Editing a nanobody against a putative pterin-4-alpha-carbinolamine dehydratase

The target is a putative pterin-4-alpha-carbinolamine dehydratase from Actinomycetes: MDLLDDSEVRRRLGETPQWRREGDEIRRTVTAPDFPTAIRIVDEIAVEAEKLNHHPDIDIRWRTLHLTLSTHDAGGLTEMDFTLAARIDEIAASHGG

The starting nanobody, numbered sequentially along its chain, is: QVKLQQSGGGLVQPGGSLRLSCAASESVPDVRGMGWYRQAPGNQRELVATITSSGYIRYADSVKGRFTISRDNAKNTVYLQMNNLEPGDTAVYYCNLVALDSSGTVVEYWGQGTQVTVSS

Predicted structure:
Amino acid sequence: MDLLDDSEVRRRLGETPQWRREGDEIRRTVTAPDFPTAIRIVDEIAVEAEKLNHHPDIDIRWRTLHLTLSTHDAGGLTEMDFTLAARIDEIAASHGG
Amino acid sequence: QVKLQQSGGGLVQPGGSLRLSCAASESVPDVRGMGWYRQAPGNQRELVATITSSGYIRYADSVKGRFTISRDNAKNTVYLQMNNLEPGDTAVYYCNLVALDSSGTVVEYWGQGTQVTVSS
């Protein structure tokens, strides 16, 4: 898994407007309509993460999710981070988040 | 207060066309993208088409080749041209705008929804 350079990261971020870069990570906040919906979003993310063998950090604050993606083994951001980010965006949209 | 005002829906026969519009009520700084989502009764909301400030366009597989998203940056307006409409396109269509606030936090705005009904 190859690290993306800064220009590639900027290009991929231009495709995922809900995410922002913070150093070697990308982050998104998702606010669900209520807490049970926030948990359903987490459960659906978990299924996709297992399929990809790539997992986000998830911080659950009531109905708000703070999501962080990075490829620790590579020491930064890879295509897998953006692949999972796109899947998360689809999941969030389907639940009003 | 930023509001997204939607227009252009209605009733159309299969094979017909409609054009949806969505305009921000005032200038929104640092817009990152706009798009269209839809929700049919009993279903989850789904992405239909999005266009980012960088010009990246994304379509749901079910609408590729039939729908076209475009925007007018000067007017903070996004459009969805829907051609060759099918009964499965029947839904409430929601406009979305993604921006950064002054703190660098991503903020999303949603329109009120526009009903599109495709029936014979």
């Amino acid at each position: 898994m190859d690290l993306l350079d800064d220009s590639e990261v900027r290009r991929r971020l231009g495709e995922t407007p809900q995410w922002r870069r913070e150093g070697d990570e990308i982050r998104r906040t998702v606010t669900a309509p209520d807490f049970p919906t926030a948990i359903r979003i987490v459960d659906e993310i978990a299924v996709e993460a297992e399929k990809l063998n790539h997992h986000p950090d998830i911080d659950i604050r009531w109905r708000t999710l703070h999501l962080t993606l990075s490829t620790h083994d590579a020491g930064g951001l890879t295509e897998m981070d953006f692949t999972l980010a796109a899947r998360i965006d689809e999941i969030a949209a389907s639940h009003g988040g | 207060q930023v509001k997204l005002q939607q227009s252009g829906g209605g009733l159309v026969q299969p094979g017909g066309s409609l054009r949806l519009s969505c305009a921000a009520s005032e200038s929104v700084p640092d817009v990152r993208g706009m798009g269209w989502y839809r929700q049919a009764p009993g279903n989850q909301r789904e992405l239909v088409a999005t266009i980012t400030s960088s010009g990246y366009i994304r379509y749901a597989d079910s609408v590729k080749g039939r729908f076209t998203i475009s925007r007018d940056n000067a007017k903070n307006t996004v459009y969805l041209q829907m051609n060759n409409l099918e009964p499965g396109d029947t839904a409430v269509y929601y406009c979305n705008l993604v921006a950064l606030d002054s703190s660098g936090t991503v903020v999303e705005y949603w329109g009120q929804g526009t009903q599109v009904t495709v029936s014979s």

All structures and outcomes here are predictions from a structural model, and none has been verified by measurement.

Q: What happens if the binder takes S to L at position 54, in CDR2, and V to S at position 106, in CDR3?

A: The pair scores far below the starting baseline and is dropped. S54 hydrogen-bonds to the backbone of target G14, and V106 rests against target Q18. Leucine lacks the hydroxyl and serine offers less packing surface, so either could matter, but the variant has no reliable pose to inspect.

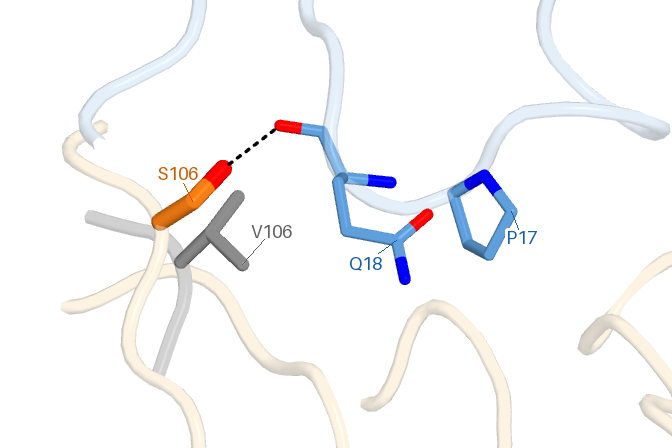
V to S at position 106 near P17 and Q18, with the old side chain gray, the new one orange and target residues blue. Throughout, dashed lines are the polar contacts of just the one model drawn; the description keeps to bonds found in a majority of the models.

Q: How does T to F at position 52, in CDR2, fare?

A: Predicted binding is greatly reduced, and threonine stays. T52 hydrogen-bonds to the target's G14 backbone and lies against its P17. A phenyl ring cannot supply that bond and is probably too bulky here; the model finds no convincing placement for the binder.

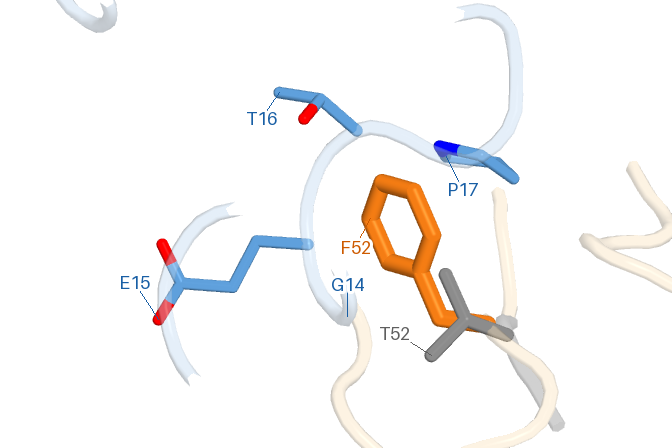
T to F at position 52, overlaid on the earlier pose, with target G14, E15, T16 and P17.

Q: What about S to E at position 54 with Y to N at position 56, both in CDR2?

A: These edits are predicted to destabilize the complex severely, leaving its pose uncertain, and neither is kept. Glutamate replaces the hydroxyl that bonds to target G14 and may be repelled by target E15. Asparagine gives up the ring that covers E15. Their effects cannot be separated.

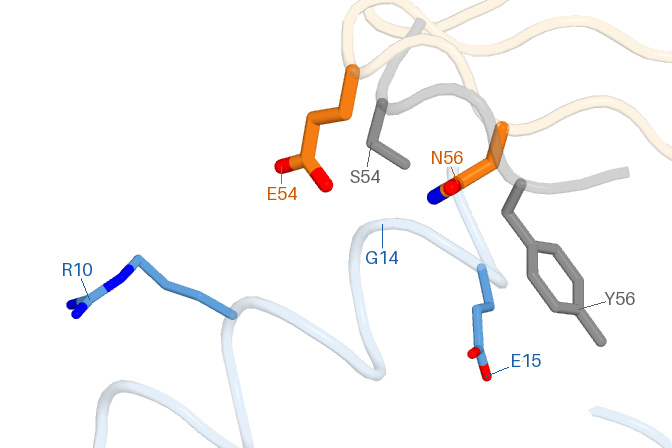
S to E at position 54 and Y to N at position 56, with target R10, G14 and E15.

Q: What follows from R to L at position 32, in CDR1, with Y to K at position 56?

A: The variant scores far below the baseline and is set aside. R32 touches target P17 and hydrogen-bonds to the backbone of P17 and W19, which a leucine side chain cannot do. Lysine might seem a natural partner for target E15, but no dependable pose emerges to show such a pairing.

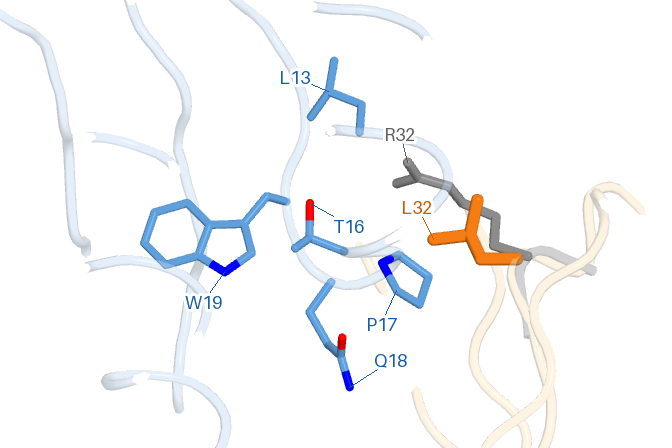
R to L at position 32, overlaid on the earlier pose, with target L13, T16, P17, Q18 and W19.

Q: What does E to N at position 108, in CDR3, do?

A: It is expected to enhance affinity, and it becomes the baseline. E108 forms a salt bridge with target R28, whereas N108 hydrogen-bonds to target Q18. Binder V106 also gains contact with target R20. An exposed salt bridge competes with water, so a short amide that helps seat the loop may be worth more.

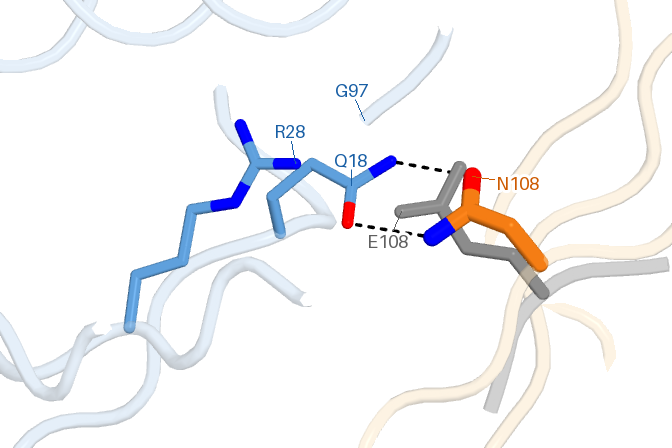
E to N at position 108, with target Q18, R28 and G97.

Q: And N to Q at position 108?

A: Predicted binding is reduced, so N108 remains. The hydrogen bond to target Q18 disappears, and glutamine only grazes Q18, R28 and G97. In CDR2, T52 gains packing against target G14 while S54 loses it. One extra methylene apparently carries the amide out of position.

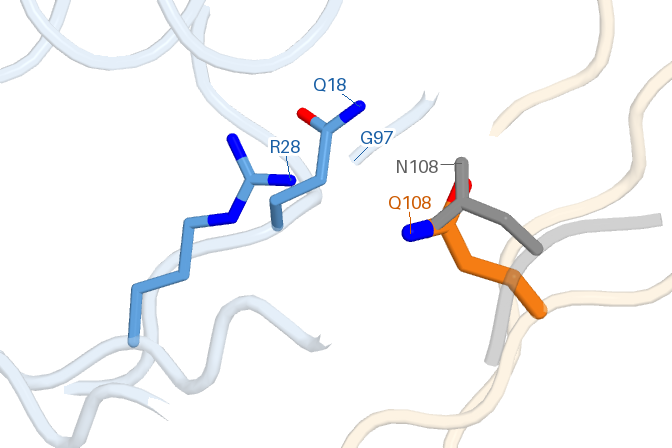
N to Q at position 108, with target Q18, R28 and G97.

Q: Where does G to Q at position 104, in CDR3, lead?

A: Predicted binding is essentially unchanged, and the baseline keeps glycine. Both residues hydrogen-bond to target R20 through their own backbone, which may be why the added side chain matters little. Binder S54 loses its packing against target G14 without evident cost.

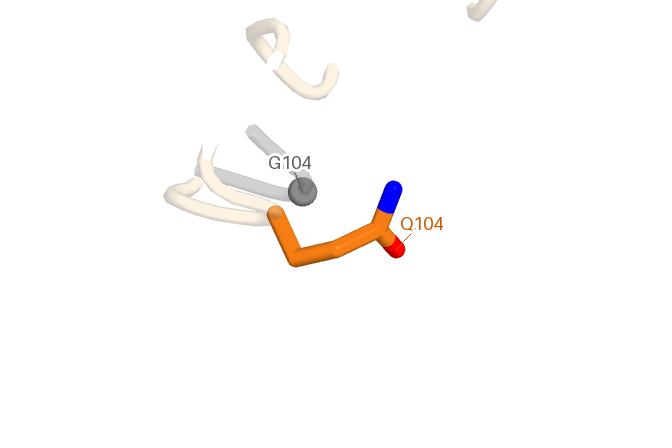
G to Q at position 104, with no target residue close enough to be drawn.

Q: How does the complex respond to V to Q at position 98, in CDR3?

A: The edit is expected to reduce affinity sharply and is discarded. V98 sits against P17 and Q18 in a target loop, and with glutamine the binder has no trustworthy pose. A compact nonpolar group probably suits this spot better than a longer, polar one.

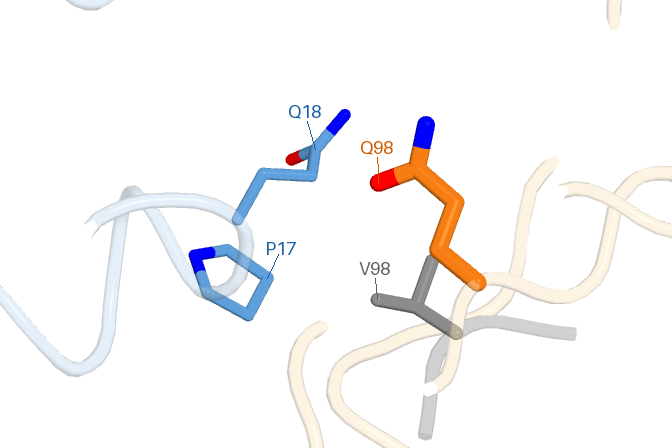
V to Q at position 98, with target P17 and Q18.

Q: What if T to Q at position 52 accompanies V to Q at position 98?

A: This step scores far below the baseline, which stands. T52 bonds to the target's G14 backbone and fits against E15 and P17, while V98 meets P17 and Q18. The pose becomes unreliable, but Q98 does that alone, so little can be concluded about Q52.

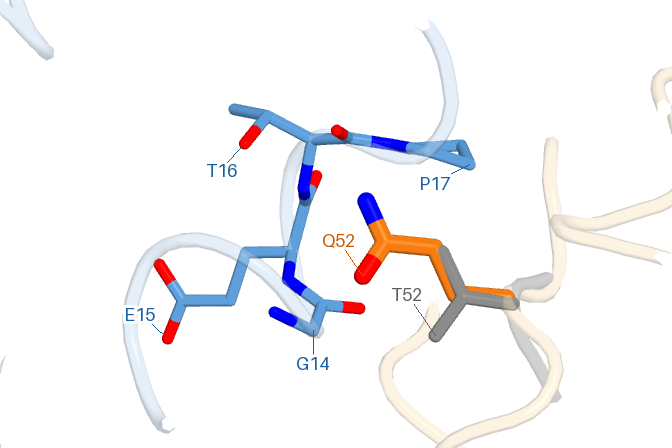
T to Q at position 52, overlaid on the earlier pose, with target G14, E15, T16 and P17.

Q: What comes of R to I at position 32 with G to Y at position 104?

A: Predicted binding is greatly reduced, and both edits are dropped. Isoleucine removes a positive charge lying near target R20, but also R32's ability to bond to the backbone of P17 and W19. Tyrosine adds bulk where the binder's backbone meets R20. With no clear pose, either edit could be responsible.

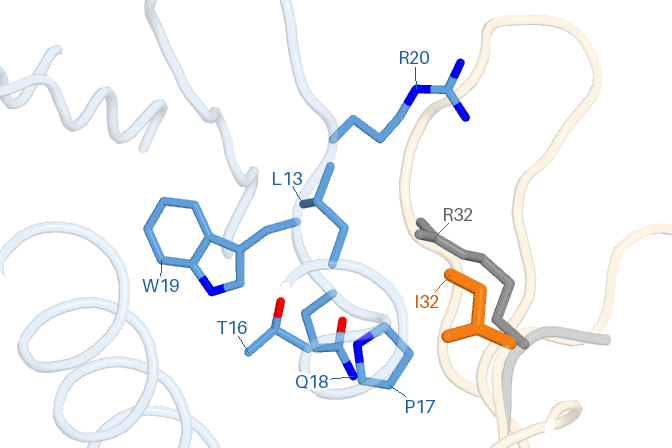
R to I at position 32, overlaid on the earlier pose, with target L13, T16, P17, Q18, W19 and R20.

Q: What is the effect of T to L at position 52?

A: It is predicted to destabilize the complex strongly, with no credible pose, so T52 is retained. Leucine, like phenylalanine, is larger than threonine and lacks a hydroxyl for the target's G14 backbone. The space beside target E15 and P17 seems to favor a small polar residue.

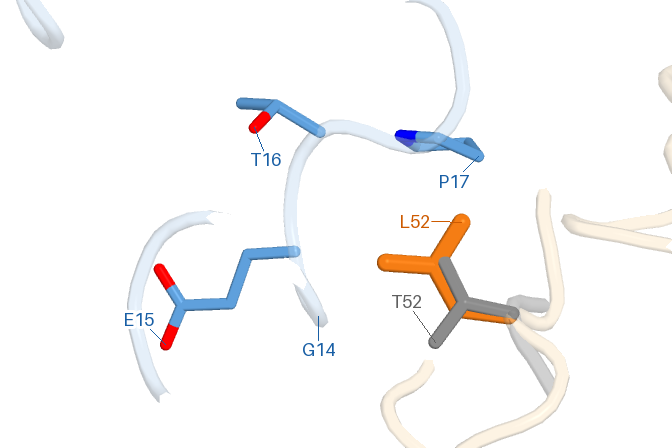
T to L at position 52, overlaid on the earlier pose, with target G14, E15, T16 and P17.

Q: How do Y to Q at position 56 and V to I at position 98 fare together?

A: They score below the baseline and are not kept. Q56 still touches target E15, and I98 still meets target P17 and Q18. However, T52 loses its hydrogen bond to target G14, and S54 its packing there. Either edit may be nudging CDR2 out of place.

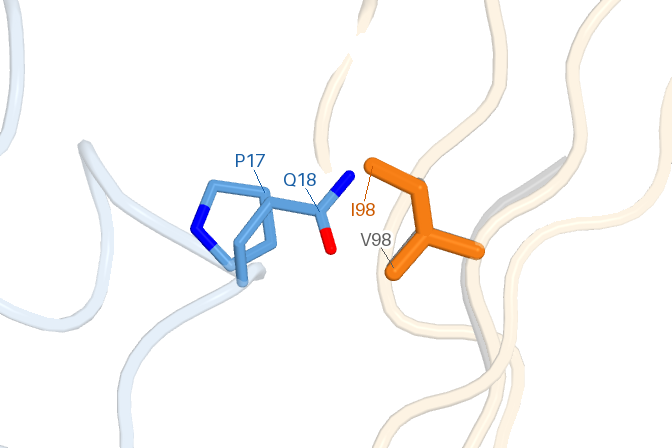
V to I at position 98, with target P17 and Q18.

Q: What about Y to L at position 56 with G to P at position 104?

A: The pair is expected to reduce affinity, and the baseline holds. Leucine keeps the contact with target E15, but P104 loses the backbone hydrogen bond to target R20, and S54 no longer packs against target G14. Proline lacks an amide hydrogen and stiffens a loop, which may contribute, though the edit at 56 could too.

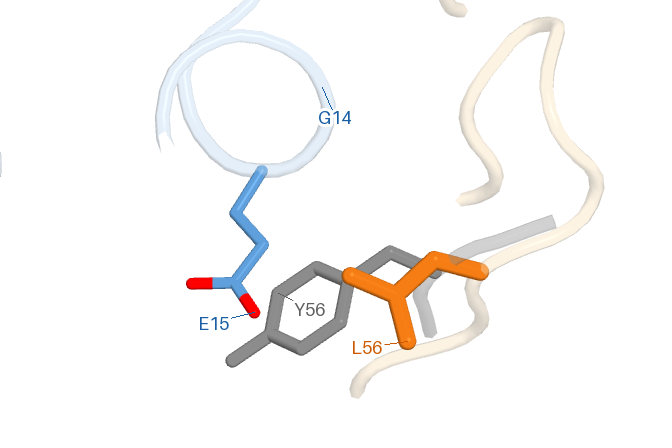
Y to L at position 56, with target G14 and E15.

Q: What happens with T to D at position 105 and V to A at position 106, both in CDR3?

A: Predicted binding is improved, and both edits join N108 in the baseline. T105 has no lasting contact, whereas D105 forms a salt bridge with R20 and rests against T29, both on target strands. A106 keeps target Q18 but releases R20. Binder V98 loses touch with target P17, and G104 loses its bond to R20. The new charge pair plausibly outweighs these losses, perhaps with alanine making room, but neither edit is tested alone.

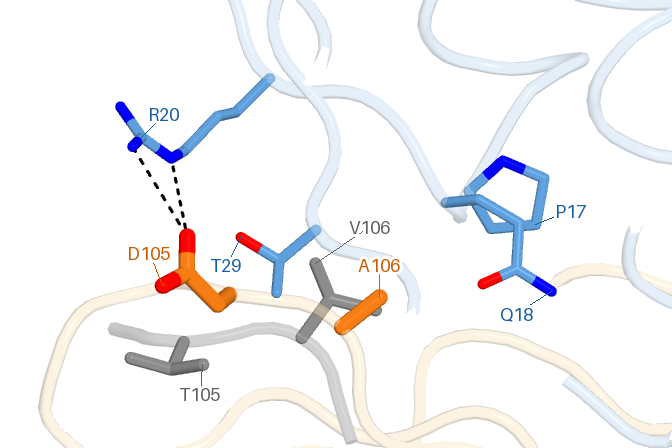
T to D at position 105 and V to A at position 106, with target P17, Q18, R20 and T29.

Q: What does V to Y at position 98 do?

A: It scores far below the baseline, and valine stays. In this baseline V98 leans on target Q18; with tyrosine, the model cannot settle on a pose. Tyrosine and glutamine are both longer and more polar than valine, suggesting a tight, nonpolar site.

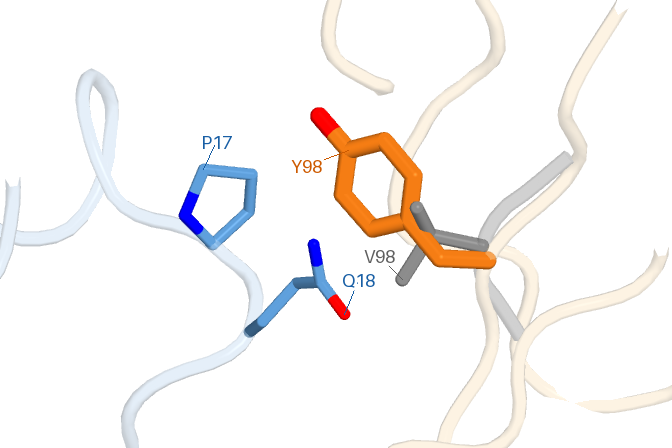
V to Y at position 98, with target P17 and Q18.

Q: And G to W at position 104?

A: The edit is predicted to destabilize the complex and is dropped. Glycine and tryptophan alike only brush target R20, so the contacts do not explain the decline.

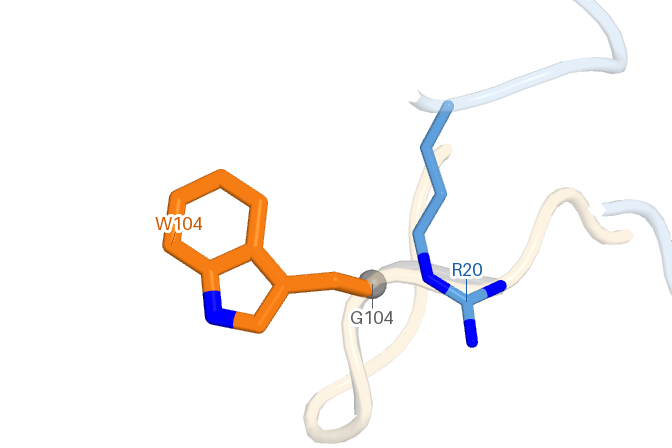
G to W at position 104, with target R20.

The best design carries E to N at position 108, T to D at position 105 and V to A at position 106. It scores far above the start, with moderate confidence in its predicted interface: QVKLQQSGGGLVQPGGSLRLSCAASESVPDVRGMGWYRQAPGNQRELVATITSSGYIRYADSVKGRFTISRDNAKNTVYLQMNNLEPGDTAVYYCNLVALDSSGDAVNYWGQGTQVTVSS

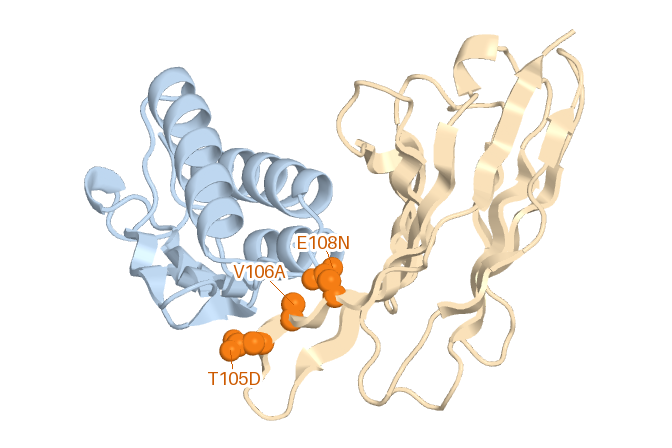
The final complex, with the target pale blue, the binder pale orange and the side chains that differ from the start as orange spheres.

What, then, does this target want? In CDR3, the predictions favor a compact nonpolar residue at 98 and a short amide at 108, both meeting target Q18. They also favor an acid at 105 facing target R20, paired with a small residue at 106.

In CDR2, they favor small hydroxyl residues: T52 against target P17 and S54 bonded to the G14 backbone. Y56 covers target E15, and R58 forms a salt bridge with target E90. The case for keeping S54 and Y56 rests on combined edits, as does that for R32 in CDR1, which is not among the final contacts. Framework residues Y37 and W110 meet A93 on a target helix, and Q44 and R45 meet S94; these and R58 go untested.

The predictions argue against large hydrophobic residues at 52, long polar or aromatic ones at 98, a longer amide at 108 and tryptophan at 104.